# Side-chain swaps in a minibinder against a mosquito papain-family protein

A lysine sits among largely nonpolar neighbours at the binding site on this target, a peptidase C1A papain C-terminal domain-containing protein from mosquitoes (Culicidae). A 65-residue minibinder lays two helices across the site. All structures and outcomes here are computed, and none is measured.

Target sequence: LFQAGTCRFNPDLAICNISDWGILPKKEDALAFAVWKIGPVAVSLNAEPKSFQLYQSGIYDSADCDSSKLNHAVLVVGYTPTYWIIKNWWGTWGENGYMRIVRGKNMCGIANYAAYCTIK

Starting binder: MSEEQQEELQKDFAEYVKEAHKKLERLIRSGKIKPDSREAREAAEEILEEAAKRHQAKIDAVLAQ

Structure prediction before any mutation:
């Protein structure tokens, strides 16, 4: 399983036959498969709520984070059964630049706009 | 933001991610970074973060309209 600071980067996964680079189905299980098989996955999500911007630690789970909005891009670098680990680029924001965000609720639209190379 | 705008943004994003994966592949194939290493993980995160920042700039441009 991928977690913060853990990534399996495989040359076979990095060599993708080019057709159209896919958007994952908008399902968190599809995102988990992509992270497990490929490594870090770039996603777009809603980072506009103040609770997201002022996040310090813990598992983020906020009703304020509308899953239909798209305004910020981050990397999903790992997960557990109950949360995702994302890497942001706001310096030492959150857990030294990382956030744990609840899994299972499509929090902030995390599974809606993932981009990745598909291996066939 | 409309669904059409989101789809166009996602097409651009996929291209940036494809270029990032090619760069990572070249680094590993050159022998400078070993696969499945801490260095490979750090490089992947850095290069994909660059792709995410390019995508963010496009998102910001659309939202400013």
């Amino acid at each position: 399983l991928f977690q913060a600071g853990t990534c399996r980067f495989n040359p076979d996964l990095a060599i993708c036959n080019i057709s159209d680079w896919g958007i994952l189905p908008k399902k968190e299980d599809a995102l988990a498969f992509a992270v497990w098989k490929i490594g870090p996955v770039a996603v777009s999500l809603n980072a506009e709520p103040k609770s997201f911007q002022l996040y310090q630690s813990g598992i983020y789970d906020s009703a304020d984070c509308d899953s239909s909005k798209l305004n910020h891009a981050v990397l999903v670098v790992g997960y557990t059964p109950t949360y995702w680990i994302i890497k942001n680029w706001w310096g030492t924001w959150g857990e030294n630049g990382y956030m744990r965000i609840v899994r299972g609720k499509n929090m902030c639209g995390i599974a809606n706009y993932a981009a990745y190379c598909t291996i066939k | 933001m409309s669904e059409e705008q989101q789809e166009e943004l996602q097409k651009d994003f996929a291209e940036y991610v494809k270029e990032a994966h090619k760069k990572l592949e070249r680094l590993i194939r050159s022998g400078k970074i070993k696969p499945d290493s801490r260095e490979a993980r750090e490089a992947a995160e850095e290069i994909l973060e660059e792709a995410a920042k390019r995508h963010q700039a496009k998102i910001d441009a659309v939202l400013a309209q």

Each trial makes its swaps in the parent, the best binder up to that point.

## D36N and E49S

Binder D36 lies in a loop with no steady target contact, while E49 on helix 2 forms a salt bridge with target K87. Predicted affinity is essentially unchanged, and the parent stays. N36 remains out of contact and S49 only grazes target L75 and K87, suggesting that this salt bridge adds little.

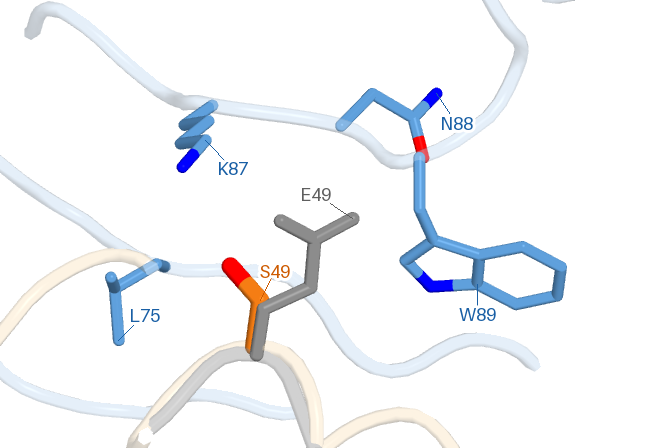
E49S near target L75, K87, N88 and W89, with the old side chain gray, the new one orange and target residues blue. These views use one predicted model apiece and draw its polar contacts as dashes; the text follows the consensus of the predictions, so the two can differ.

## H21L in the starting binder

Binder H21 on helix 1 rests against target W21. With leucine there, the modelled interaction gets weaker and the swap is dropped. No reliable pose emerges, so a lost ring-to-ring contact is only a possible explanation.

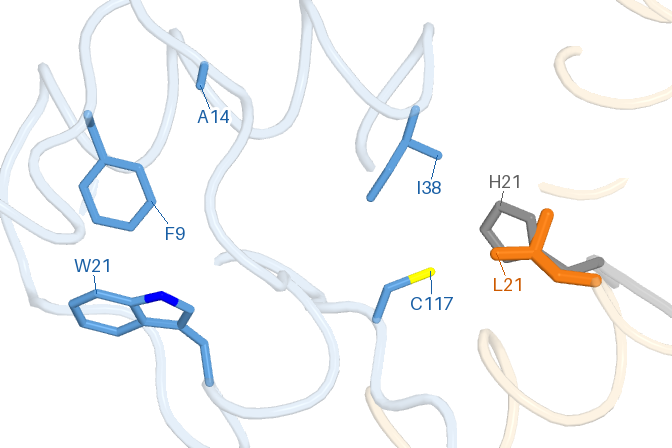
H21L with target W21, I38 and C117.

## A14D and K18Y

On binder helix 1, A14 brushes target W21 and K18 lies against it. The pair is expected to reduce affinity and is discarded. The binder's placement becomes uncertain. A carboxylate beside the tryptophan or a bulky tyrosine could each be responsible.

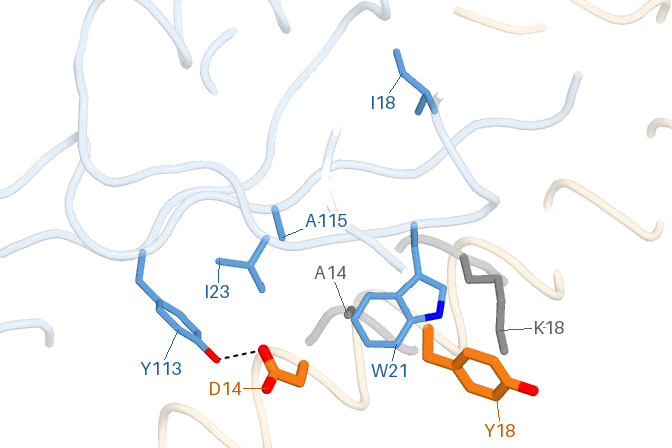
A14D and K18Y with target W21, I23, Y113 and A115.

## F13M and A44K

Binder F13 on helix 1 contacts target A42 and A115, whereas A44 on helix 2 has no steady partner. Predicted affinity increases greatly, and this design becomes the parent.

M13 keeps the contact with target A42. Binder K44 lies along target P40 and C117 and hydrogen-bonds to the backbone of I38 and C117, although binder H55 loses its hydrogen bond to target S44. Lysine's reach and methionine's flexibility may both help, but their contributions cannot be separated.

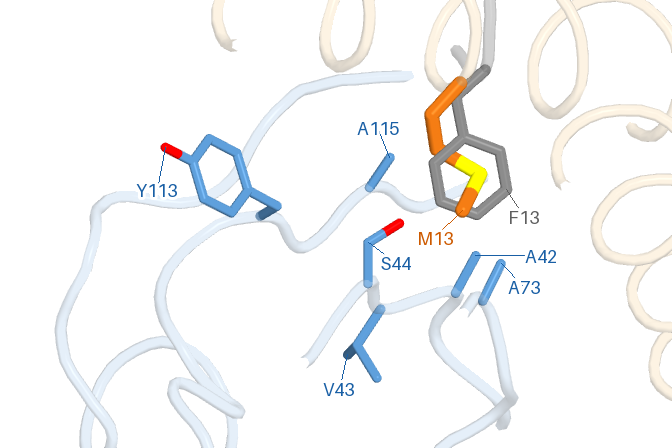
F13M with target A42, V43, S44 and A115.

## E45S

Binder E45 on helix 2 touches target P40 and V77 and forms a salt bridge with K87. The modelled interaction gets much weaker with serine, so the parent stays. S45 only skims target P40 and L75. It probably lacks both the length and the charge this position needs, and new contacts by binder M13 and V17 do not compensate.

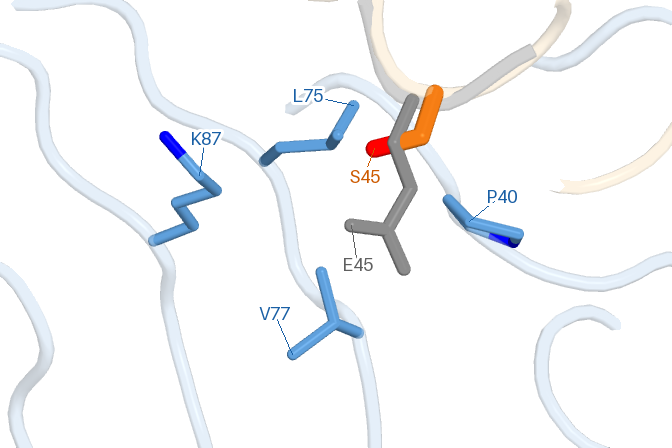
E45S with target P40, L75, V77 and K87.

## H21L alongside M13 and K44

In this parent, binder H21 hydrogen-bonds to the backbone of target D20 and contacts D20, C117 and I119. Predicted affinity decreases sharply, and leucine is not kept. The model finds no dependable pose. Leucine's side chain cannot make that hydrogen bond, which may matter in this arrangement.

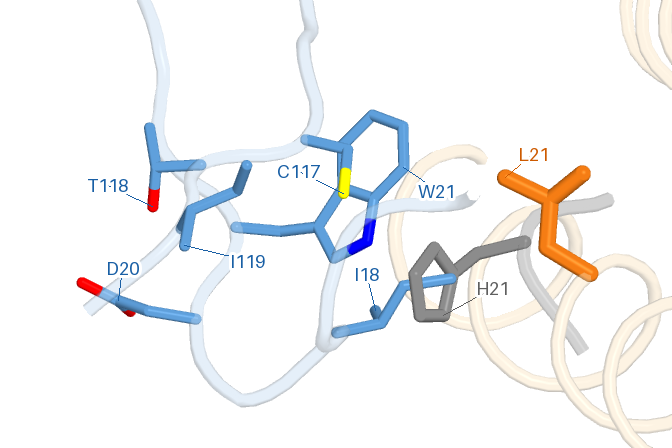
H21L with target D20, W21, C117 and I119.

## E49L

Binder E49 pairs with target K87 and touches W89. Leucine is expected to enhance affinity and is carried forward.

L49 nestles against target L75, K87, N88 and W89. The pose shifts: binder E45 gains a hydrogen bond to target Y98 and binder A52 meets target V74, while binder A14 and V17 lose contacts. Since serine was tolerated earlier, the gain probably comes from added nonpolar packing rather than from simply removing the charge.

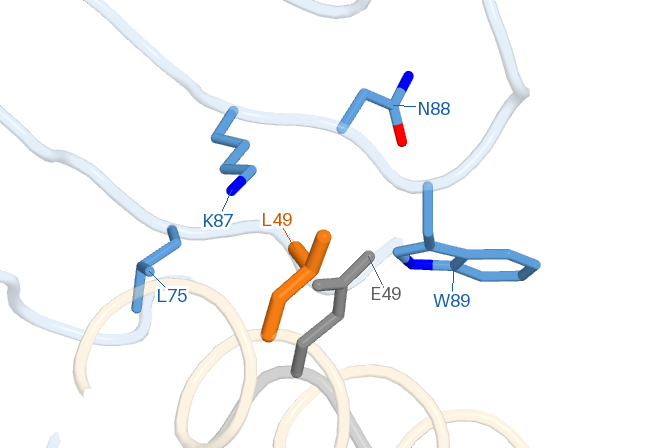
E49L with target L75, K87, N88 and W89.

## E45F and I59L

Binder E45 now engages target V77, K87 and Y98, and I59, farther along helix 2, lies against target L70, N71 and A73. The modelled interaction gets far weaker, and both swaps are dropped. No trustworthy pose results. Phenylalanine can form neither the salt bridge nor the hydrogen bond, consistent with the serine trial, though I59L may also contribute.

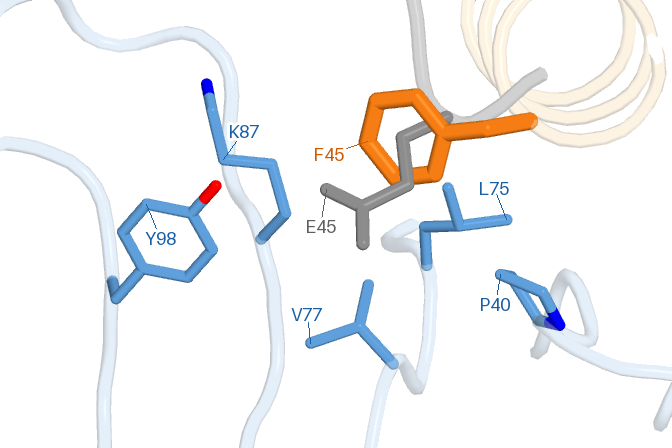
E45F with target L75, V77, K87 and Y98.

## E25P

Binder E25 on helix 1 makes no lasting target contact. Predicted affinity decreases with proline, and the parent stays. P25 has no steady contact either, so the contacts offer no explanation. Proline lacks a backbone amide hydrogen and may distort the helix.

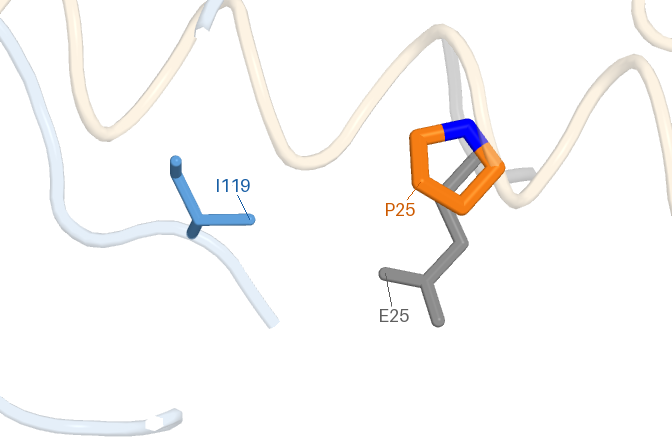
E25P with target I119.

## L49S and A52E

On binder helix 2, L49 contacts target L75, K87, N88 and W89, and A52 sits against target A73 and V74. These swaps are expected to reduce affinity greatly and are set aside. The pose is unresolved. Serine presumably gives up leucine's packing, while glutamate may force a charge into a tight nonpolar space.

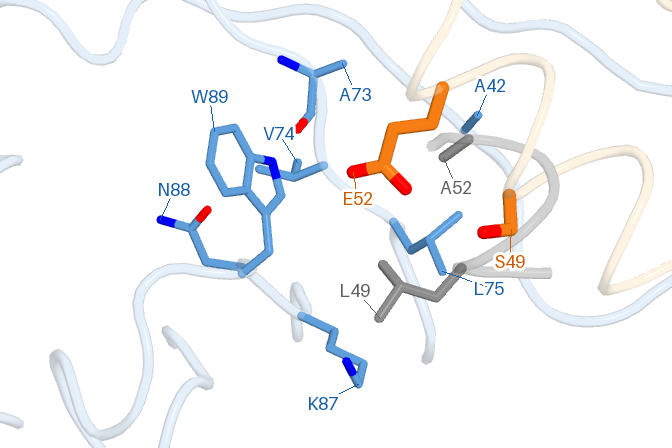
L49S and A52E with target A73, V74, L75, K87 and W89.

## E45Q and K53R

Binder E45 touches target V77, pairs with K87 and hydrogen-bonds to Y98, while binder K53 on helix 2 leans on target W89. Predicted affinity decreases steeply, leaving the parent in place.

R53 still contacts target W89. Q45 touches target L75 and V77 but makes neither polar interaction, and binder L49 loses target L75. Glutamine is about the size of glutamate, so the missing charge is the likelier cause, although K53R is not tested alone.

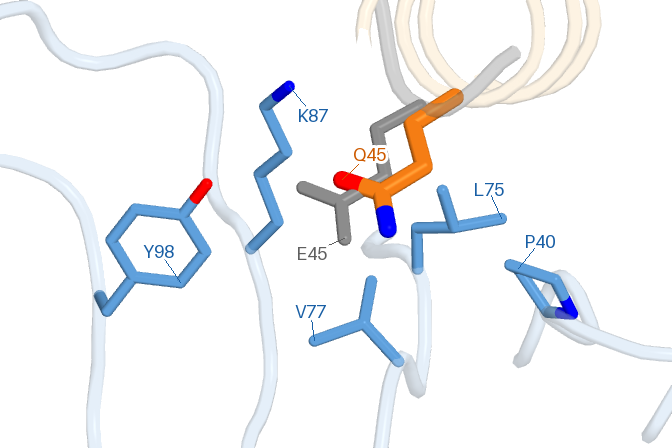
E45Q with target L75, V77, K87 and Y98.

## H21L and E25A

In the current pose, binder H21 only brushes target C117, and E25 has no steady contact. The modelled interaction gets stronger, and both swaps enter the parent.

L21 settles against target C117 and I119, while A25 stays out of contact. Binder Q10 and I59 gain contacts with target Y113 and H72, respectively. Unlike in the earlier H21L trials, histidine has little to lose here, which may let a nonpolar side chain do better. The gain could also come from E25A, since alanine favors helices.

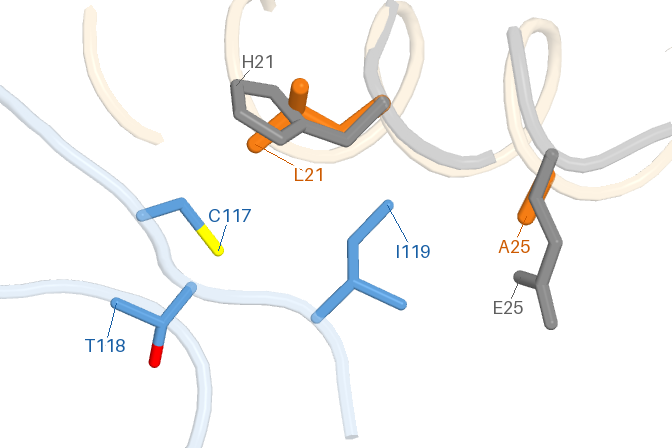
H21L and E25A with target C117, T118 and I119.

## A25E and P35R

Neither binder A25 on helix 1 nor P35 in the loop has a steady target partner. The pair is expected to reduce affinity substantially and is dropped. Both new side chains also stay clear of the target, and binder Q56 even gains a contact with target H72. The contacts do not account for the loss.

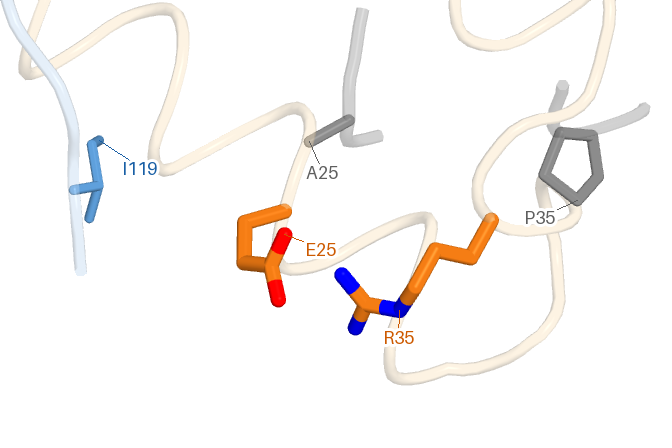
A25E and P35R with target I119.

## M13F and D36R

Binder M13 contacts target A42, V43 and A115, while D36 in the loop has no steady contact. The modelled interaction gets much weaker, and the parent stays.

F13 trades target V43 for Y116, and R36 finds no partner. Binder Q6 loses its hydrogen bond to target Y113, and binder L9 and L21 lose target L70 and C117, respectively. The rigid ring may unseat helix 1, in keeping with the earlier F13M trial, but neither trial isolates position 13.

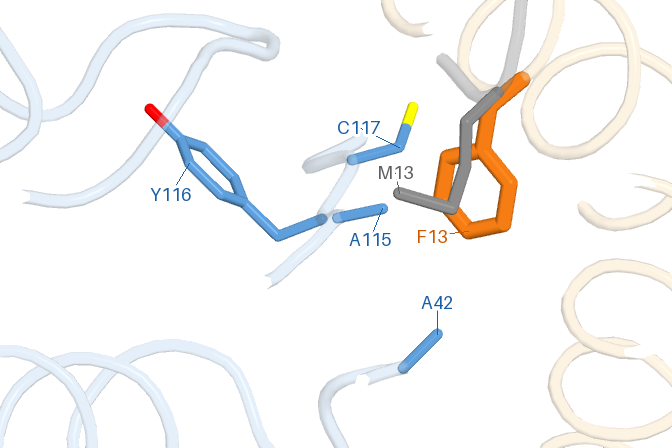
M13F, with the old binder laid onto the new pose, beside target A42, A115, Y116 and C117.

## Q10M and L49F

Binder Q10 on helix 1 touches target I23 and Y113 and hydrogen-bonds to the backbone of A114. Binder L49 lies against target L75, K87, N88 and W89. Predicted affinity decreases greatly, and neither swap is kept.

M10 contacts target I23, Y113, A114 and A115 but lacks the hydrogen bond. F49 no longer touches target L75, and binder M13, K18 and K44 also lose contacts. The missing bond, a poorly fitting ring or both may be responsible.

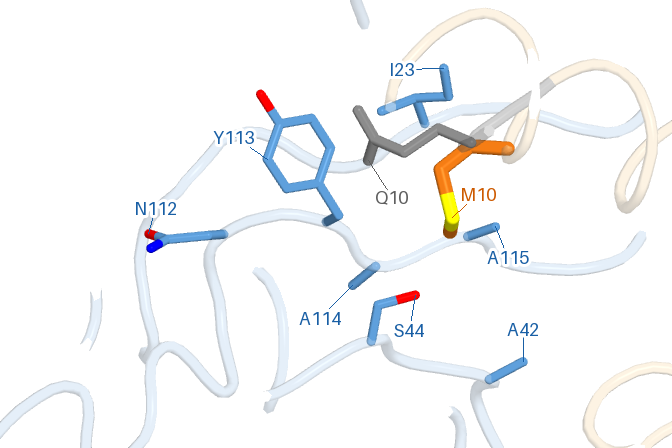
Q10M with target I23, Y113, A114 and A115.

## P35R

Binder P35 sits in the loop, away from the target. Predicted affinity holds about level with arginine, which likewise makes no steady contact, and the parent stays. This suggests that the earlier loss with A25E and P35R stems from A25E or from the combination.

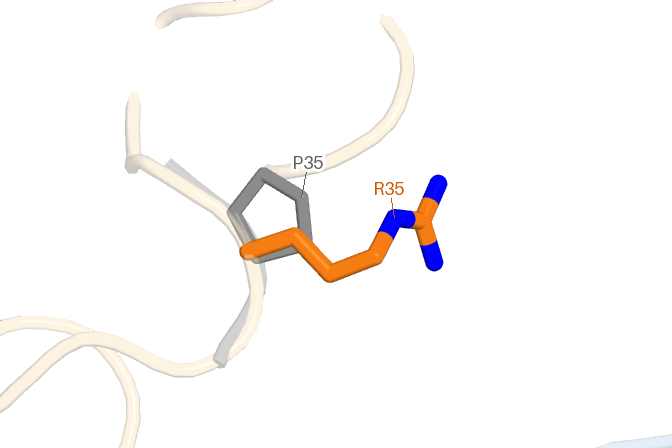
P35R, with no target residue close enough to draw.

## R54Q

Binder R54 on helix 2 has no steady target contact. The modelled interaction is effectively unchanged, and the parent is retained. Q54 also stays off the interface, which probably explains the tolerance.

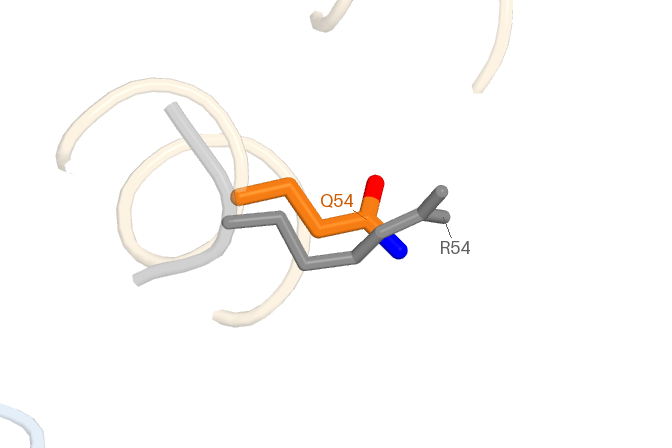
R54Q, with no target residue close enough to draw.

## The resulting binder

The best design carries F13M, H21L, E25A, A44K and E49L. Its interface is confidently modelled, and its predicted affinity is far higher than that of the starting binder.

Final binder: MSEEQQEELQKDMAEYVKEALKKLARLIRSGKIKPDSREAREAKEEILLEAAKRHQAKIDAVLAQ

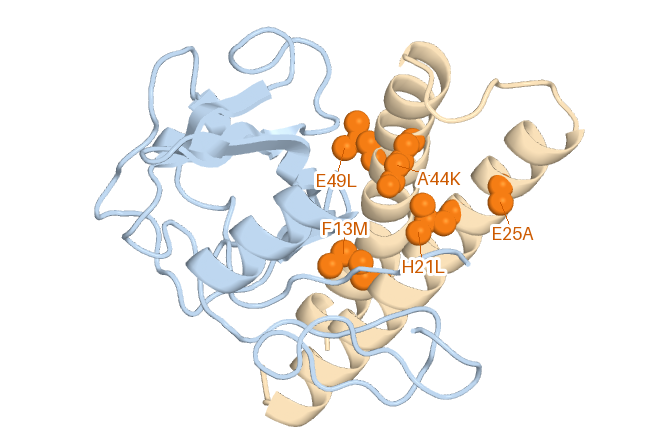
The final complex, with the target pale blue, the binder pale orange and side chains that differ from the start as orange spheres.

## What the target wants from a binder

On binder helix 2, the predictions favor glutamate at 45, engaging target K87 and Y98, and leucine at 49, covering target L75, the stem of K87 and W89. They also favor designs with lysine at 44, reaching the target I38 backbone, and a small alanine at 52, against target A73 and V74. Binder Q56 hydrogen-bonds to target H72 and the backbone of N71 and A73, but is never varied.

On binder helix 1, the favored design has glutamine at 10 for the target A114 backbone, flexible methionine at 13 over target A42, V43 and A115, and leucine at 21 beside target C117 and I119. These preferences rest on paired swaps, and leucine at 21 is favored only with alanine at 25 in the shifted pose.

The predictions argue against removing the charge at binder position 45 or placing proline at 25. More tentatively, they disfavor phenylalanine at 13 or 49, aspartate at 14 together with tyrosine at 18, and glutamate at 25 or 52. Binder positions 35 and 54, off the interface, tolerate the single swaps tried.